Side-chain replacements in a minibinder against a bacteriophage protein

A leucine sat on a strand in the middle of our target site on a bacteriophage protein, with a proline-rich stretch to one side and an asparagine-bearing loop to the other.

The target sequence was: MASGDTLLAFFPPDNEPPASNYATLDTRNNHPVLDFDAVTAETALFTGILPRNYAGGGITVYIHAALSGAIAGTLGWLMAFERLSDMTMDMDADSFAADQAVTAATVPGTSGVILVLSAAVSNGANMDSIAAGEAFRLRIKRDVANDTAAGDAELIAVELKET

The starting binder, 90 residues long, was: SYEVEEVPWDDSMSKGKQLAALKGMTPWDAHLVMSRVLKMLRLDDIEPGESIRVVRDKDGKIREVTLFLRPKASGETIELTFRLGGRPLQ

Computed backbone of the complex, before any changes:
């Protein structure tokens, strides 16, 4: 099956902001962005359906972002999947799998330049055992404990590709 | 009773951050208001006008927000009003 195909993409307006410590929908030069603070670990939530042609190869997540002002330091992310399967999962009870890290990497020397960071999440427990055709939530959090860039990260897209 | 506040736009802050910072603003309301502004930007470049008008109830919850904005194409100030909180104002 089509390893290398983009399965899903999420954009800033798709965010379902949590009650606290949430990424703020904003613009930069008329581009929609989600702002993630450098000190408070802020989060965004996205709901999707894993495409029925998913072949079980795991998911590589690409996070496309820029820095609001930083020209040095590193940017990192944490991501977590939550399965919303038929007949079993209760949407009133959060059941996110463990955070999967996107290792912090050096930011560009110009703050508006896009940095794309990625990590592969293996099929199975690390993606909460989500199967083809099932609904899920994806939580994206700035890894403020392990990155160093000052000011906001400005997220423009989250891309899911079968590894 | 309802309180009305006029908050000048701050040119040093982005529109999204200024909306989110309003006292009594919820995450969902800030997100919904900004989502509507983003649709306007796709039709036209829009600049801040003079102010944001905020109407709060006695508990400090925002019930209405009016954005004064200026589309670049027309140059005329427009008002976008959002009724928030679910219940009509009395």
């Amino acid at each position: 099956m089509a390893s290398g195909d983009t399965l899903l993409a999420f954009f800033p307006p798709d965010n379902e902001p949590p009650a606290s410590n949430y990424a703020t929908l904003d613009t930069r030069n008329n581009h929609p962005v989600l702002d993630f603070d450098a000190v408070t670990a802020e989060t965004a939530l996205f709901t999707g359906i894993l495409p029925r042609n998913y072949a079980g190869g795991g998911i590589t997540v690409y996070i496309h972002a820029a820095l609001s002002g930083a020209i040095a330091g590193t940017l990192g992310w944490l991501m977590a999947f939550e399965r919303l399967s038929d007949m079993t999962m209760d949407m009133d009870a959060d059941s996110f799998a463990a955070d999967q890290a996107v290792t912090a990497a050096t930011v560009p020397g110009t703050s508006g330049v896009i940095l794309v960071l990625s990590a592969a999440v293996s099929n199975g427990a690390n993606m909460d055992s989500i199967a083809a055709g099932e609904a899920f939530r994806l939580r994206i959090k700035r890894d403020v404990a392990n990155d160093t860039a000052a000011g906001d990260a400005e997220l423009i897209a989250v891309e899911l590709k079968e590894t | 009773s309802y309180e009305v506040e006029e908050v000048p736009w701050d040119d040093s802050m982005s529109k999204g951050k200024q909306l989110a910072a309003l006292k009594g603003m919820t995450p969902w309301d800030a997100h919904l208001v900004m989502s509507r502004v983003l649709k306007m930007l796709r039709l036209d470049d829009i600049e801040p006008g003079e102010s944001i008008r905020v109407v709060r109830d006695k508990d400090g919850k925002i019930r209405e927000v009016t954005l004064f904005l200026r589309p670049k194409a027309s140059g005329e100030t427009i008002e976008l009003t959002f009724r928030l909180g679910g219940r009509p104002l009395q």

All structures and binding effects here came from model predictions, and experiments might show something different.

That leucine was target Leu25, and the binder's second helix lay across it, while the first helix and nearby loops added polar contacts. Each variant was built on the best design so far, called the reference, and compared with it.

1. Think of L38K as a large downgrade to predicted binding. Binder Leu38, on helix 2, had rested against target Leu25, Thr27 and Pro32. With lysine there, the binder could not be placed reliably, perhaps because this largely nonpolar patch offered nothing to offset burying a charge.

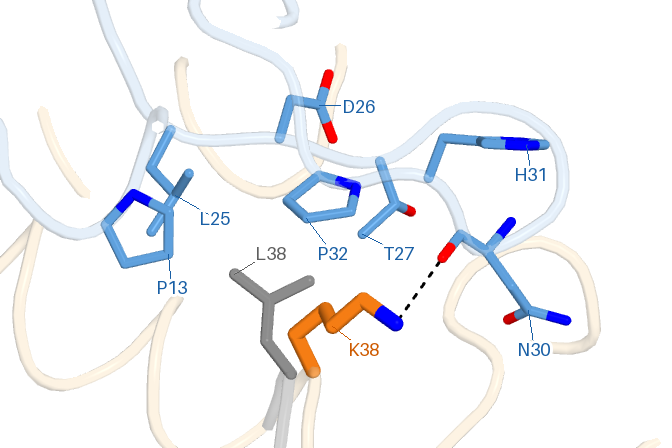
L38K is shown near target Leu25, Thr27 and Pro32, with the old side chain gray, the new one orange and target residues blue. In every panel, a dashed line is a polar contact in that particular model; the text counts only contacts that most of the models share.

2. The complex with the binder bearing G16N/H31M/D45S was predicted to be far looser than with the reference. Binder His31, on helix 2, had hydrogen-bonded to the backbone of target Pro13 and Asn15, which methionine's side chain could not do. Binder Gly16 and Asp45 had bonded to target Asp26 and Asn30, respectively. No dependable structure emerged, and no single replacement could be blamed.

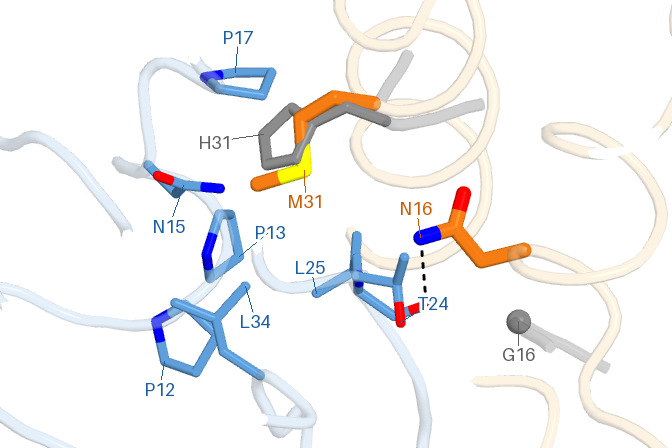
H31M and G16N are shown with target Pro13, Asn15, Pro17, Thr24 and Leu25.

3. K17N: computed binding deteriorated sharply versus the reference. Binder Lys17, on helix 1, had touched target Asp35 and formed a salt bridge with target Asp152. Asparagine, shorter and neutral, left the binding geometry uncertain, suggesting that this acidic region favored a long, positive side chain.

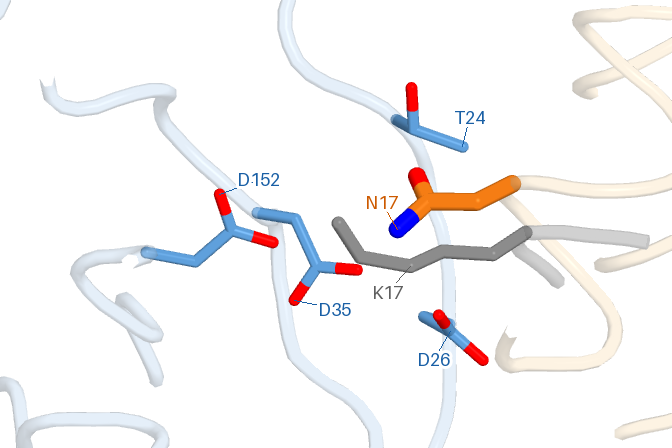
K17N is shown with target Thr24, Asp26, Asp35 and Asp152.

4. The W28R/M34L/L38S variant was expected to lose much of its affinity. Along binder helix 2, Trp28 had covered target Glu16 and Pro17, while the binder's Met34 and Leu38 shared target Leu25 and Thr27. The model found no convincing arrangement, plausibly because so much nonpolar surface was removed at once.

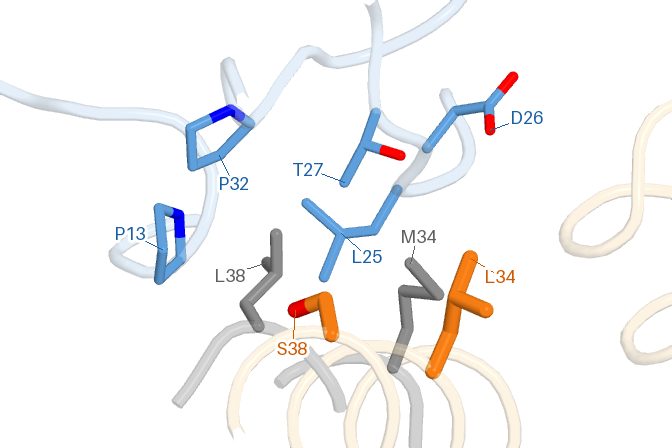
M34L and L38S appear beside target Leu25, Asp26, Thr27 and Pro32.

5. Model output for A20E/P27W/L38W: severely impaired binding. Binder Ala20, on helix 1, had grazed target Tyr22 and Thr24, and binder Pro27, on helix 2, had fitted against target Pro17, Ala19 and Tyr22. All three replacements added bulk, so crowding was a possible cause, though there was no trustworthy structure to check.

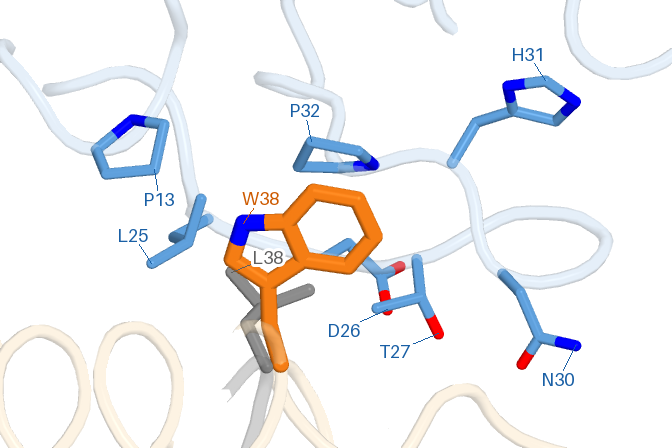
L38W appears beside target Leu25, Thr27 and Pro32.

6. Think of L38I as an upgrade to predicted binding. Isoleucine met the same target residues as leucine had, Leu25, Thr27 and Pro32, so the contacts alone did not explain the gain. Branching closer to the backbone may have fitted the patch more snugly while keeping it nonpolar. This variant became the reference.

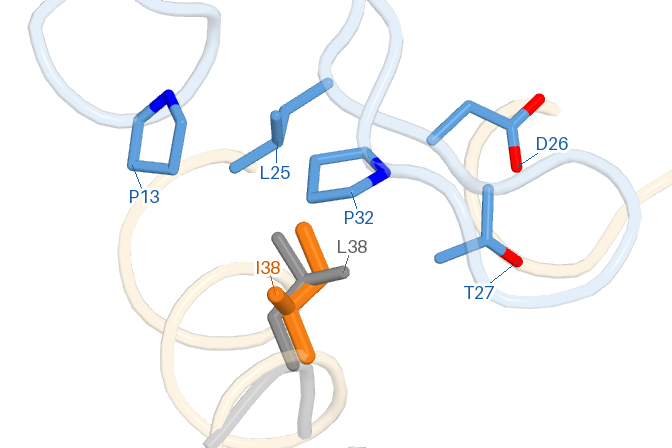
L38I is drawn with target Leu25, Thr27 and Pro32.

7. With D11E/S35V, the modelled complex was likely tighter than with the reference. On helix 2, binder Ser35 had only brushed target Pro13 and Leu25, whereas valine nestled against both. Binder loop position 11 made no lasting contact either way, so valine was the likelier cause, though it was not tested alone. Elsewhere, binder Asp44 gained contacts with target Thr27 and Arg28, while binder Gly16 and Met34 lost their hold on target Asp26. Both replacements were carried forward.

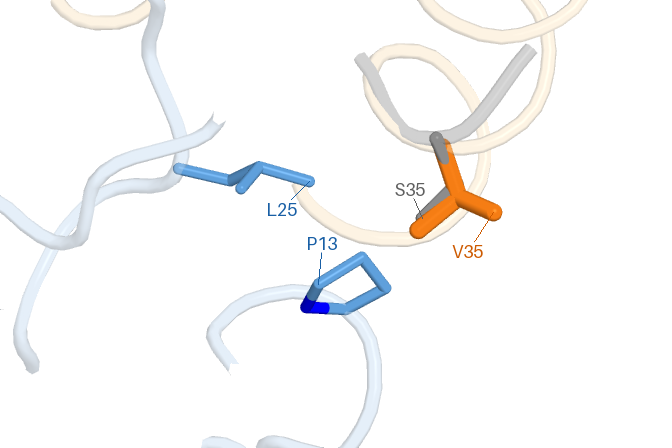
S35V is drawn with target Pro13 and Leu25.

8. K17Y/H31V: predicted binding fell far below that of the reference. The replacements removed the charge behind the salt bridge to target Asp152 and the ring that had hydrogen-bonded to target Pro13 and Asn15. Either loss could have mattered, and the binder's position was left unresolved.

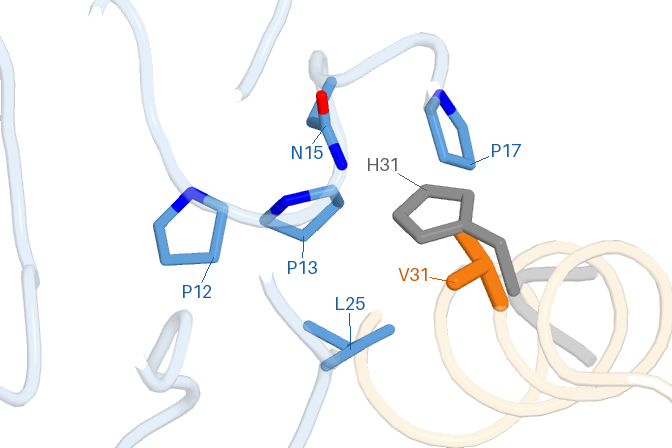
H31V is shown among target Pro13, Asn15, Pro17 and Leu25.

9. The W28K/H31V variant was predicted to lose a great deal of affinity. Binder Trp28 had lain against target Glu16 and Pro17, but lysine scarcely reached that proline. Binder Val31 kept contact with target Pro17 but lacked histidine's hydrogen bonds and its packing against target Pro13, Asn15 and Leu25. Binder Val35 also slipped off that leucine. Contacts with target Asp26 returned, apparently too little to repay the losses along the proline-rich stretch.

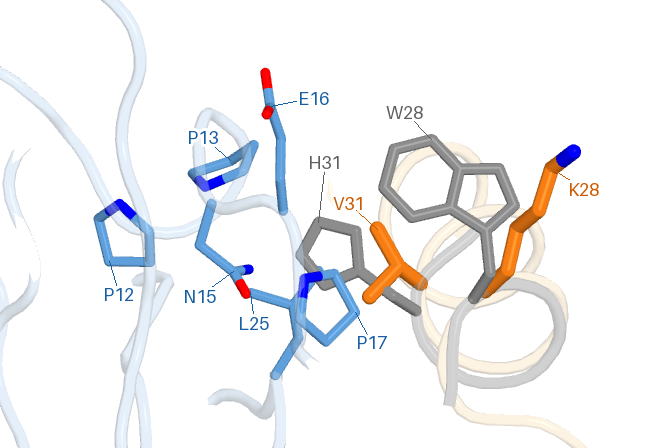
H31V and W28K are shown with target Pro13, Asn15, Glu16 and Pro17.

10. Model output for G16A/D44M: greatly impaired binding. In the reference, the binder's loop residue Asp44 hydrogen-bonded to target Thr27 and the target backbone from Arg28 to Asn30, while binder Gly16 hardly met the target. Methionine could not reproduce that polar network, which may explain why no clear complex emerged, although the alanine could also have contributed.

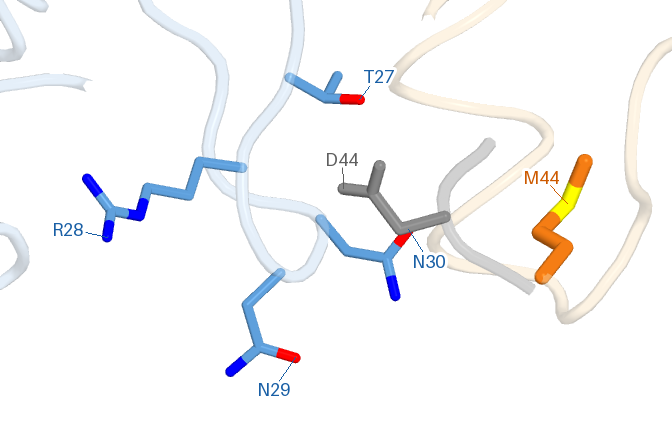
D44M is laid onto the earlier design's pose beside target Thr27, Arg28, Asn29 and Asn30.

11. Think of G16Q/I62T/P71Y as an upgrade to computed binding. Where glycine had offered no side chain, binder Gln16 lay against target Tyr22 and Thr24 and hydrogen-bonded to the backbone of target Leu25. Binder Lys17 left target Asp35 and Asp152 for the same tyrosine and threonine and a salt bridge with target Glu42, and binder Ser14 lost its bond to target Asp26. Binder positions 62, in a loop, and 71, on strand 4, had no persistent contacts before or after, which pointed to glutamine without proving it. All three replacements entered the reference.

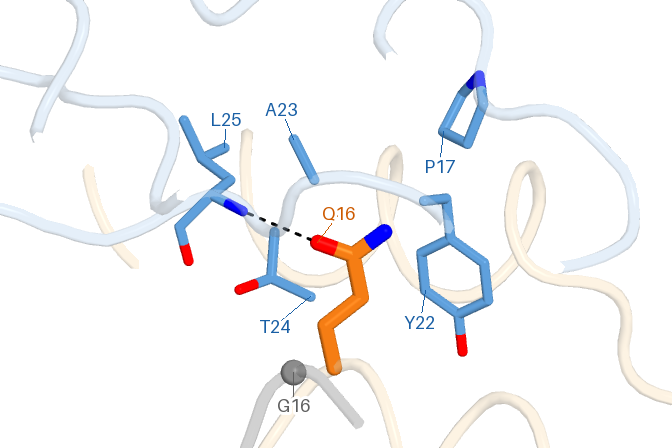
G16Q is shown with target Tyr22, Thr24 and Leu25, the old binder laid onto the new pose.

12. The complex carrying H31W/V35W was predicted to be much looser than with the reference. Binder His31 and Val35 had sat a helical turn apart, both against target Pro13 and Leu25. Two tryptophans probably overfilled that shared space, and the model could not settle on a placement.

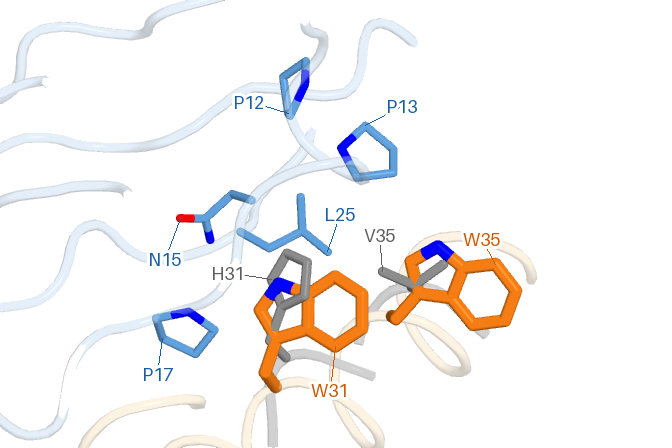
H31W and V35W appear with target Pro13, Asn15, Pro17 and Leu25.

13. S14D/K17T/D44N: modelled binding deteriorated steeply versus the reference. Binder Asp14, in a loop, hydrogen-bonded to target Thr24, which serine had only skimmed, but it brought negative charge close to target Asp26 and Asp35. Binder Thr17 lost lysine's salt bridge to target Glu42 and most of its packing, and binder Asn44 lost the bond to target Asn29. Repulsion and lost contacts seemingly outweighed the new bond.

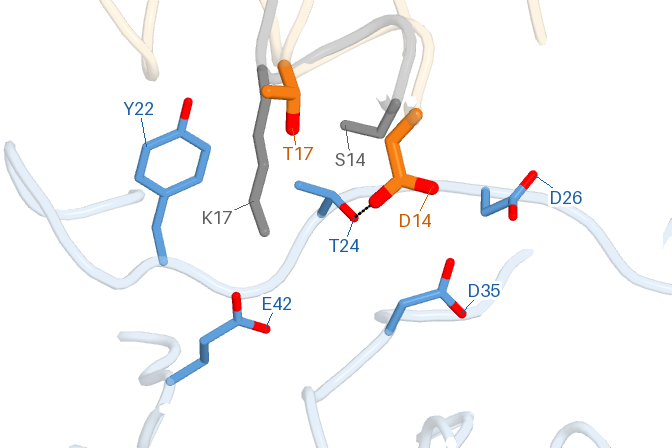
K17T and S14D appear with target Tyr22, Thr24, Asp26, Asp35 and Glu42.

14. The Q16A/K17E/H31T variant was expected to lose affinity heavily. It removed the binder's glutamine and histidine, both of which had bonded to the target backbone, and put a negative charge where lysine had paired with target Glu42. Any of these could have hurt, and the resulting structure was too uncertain to interpret.

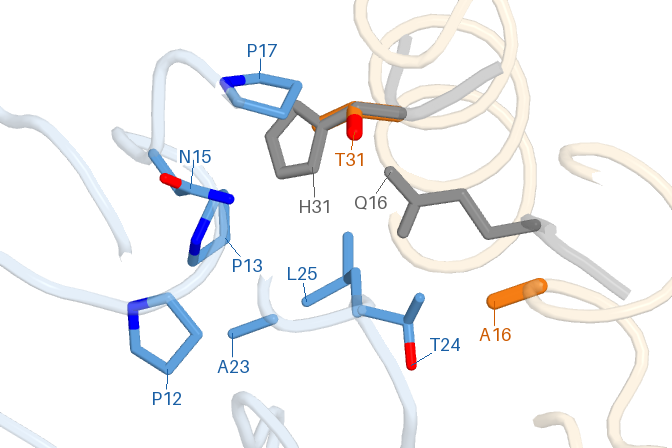
H31T and Q16A are drawn with target Pro13, Asn15, Thr24 and Leu25.

15. Model output for L84R: essentially unaltered binding. Binder position 84, on strand 5, made no sustained target contact as leucine or as arginine, which presumably explained why so large a chemical change mattered so little. The replacement was not kept.

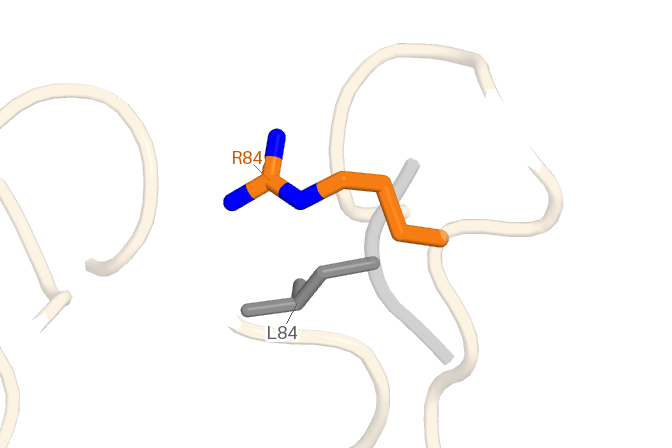
L84R is shown with no target residue close enough to be drawn.

16. Think of V35A/R42N/L43T as a downgrade to predicted binding. Binder Ala35 gave up most of valine's contact with target Pro13 and Leu25. In the binder loop, Asn42 only grazed target Asn30, where arginine had rested firmly. Binder Thr43 gained a hydrogen bond to target Thr27, which leucine had hardly reached, but this and small shifts elsewhere apparently did not cover the lost packing.

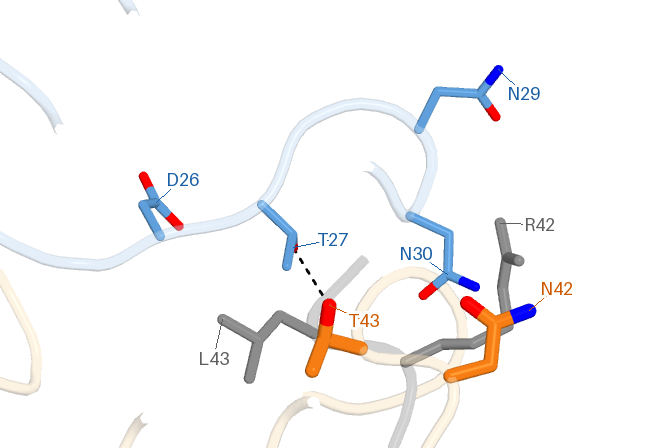
L43T and R42N are shown with target Asp26, Thr27, Asn29 and Asn30.

17. With S14N/P27F/M34L, the computed complex was likely far looser than with the reference. Binder Pro27 had sat against target Ala19 and Tyr22, and binder Met34 against target Leu25, while binder Ser14 was peripheral. A bulky phenylalanine or a branched leucine might have disturbed the seating of helix 2, but no reliable geometry was available to tell.

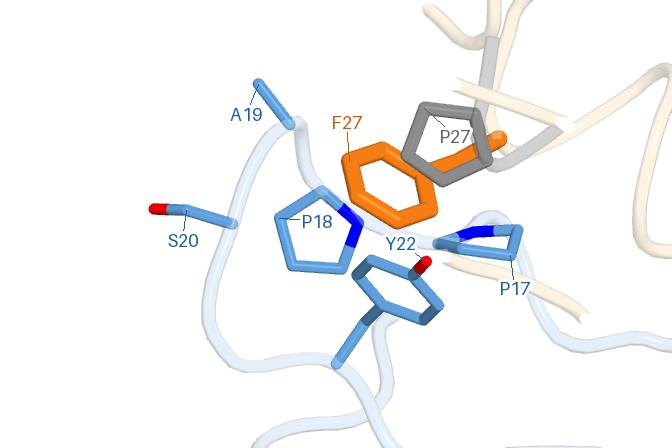
P27F is laid onto the earlier design's pose near target Pro17, Ala19 and Tyr22.

The best design overall was variant 11, which carried D11E/G16Q/S35V/L38I/I62T/P71Y and was predicted to bind far better than the start.

Its sequence was: SYEVEEVPWDESMSKQKQLAALKGMTPWDAHLVMVRVIKMLRLDDIEPGESIRVVRDKDGKTREVTLFLRYKASGETIELTFRLGGRPLQ

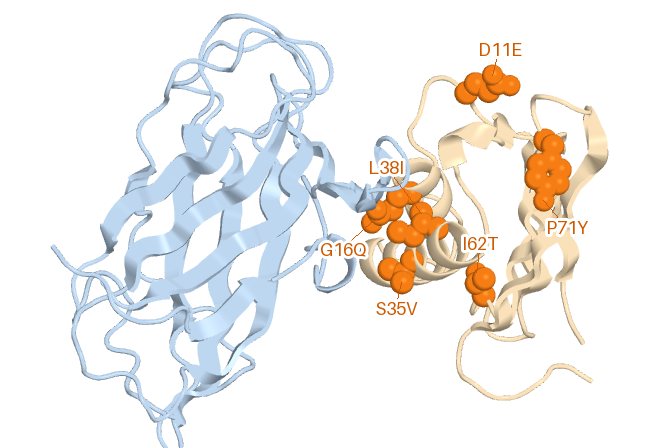
The final complex is shown with the target pale blue, the binder pale orange and the side chains that differ from the start as orange spheres.

So what did this target want? The predictions favored a closely fitted nonpolar face on binder helix 2, with Met34, Val35 and Ile38 gathered around target Leu25. At binder position 38, isoleucine did better than leucine, and lysine much worse. Along the target's proline-rich stretch, they favored keeping the binder's compact Pro27, aromatic Trp28 and hydrogen-bonding His31, although these were only ever replaced alongside other residues.

Around that core, the predictions favored polar side chains on the binder: Gln16 reaching the backbone of target Leu25, a positive Lys17 near the target's acidic residues, and Arg42 and Asp44 against the target's asparagine loop. They disfavored losing the charge at binder position 17 and, on the less direct evidence of combined replacements, putting large aromatics at binder positions 27, 31, 35 or 38, shrinking the nonpolar side chains, or adding negative charge at binder positions 14 or 17.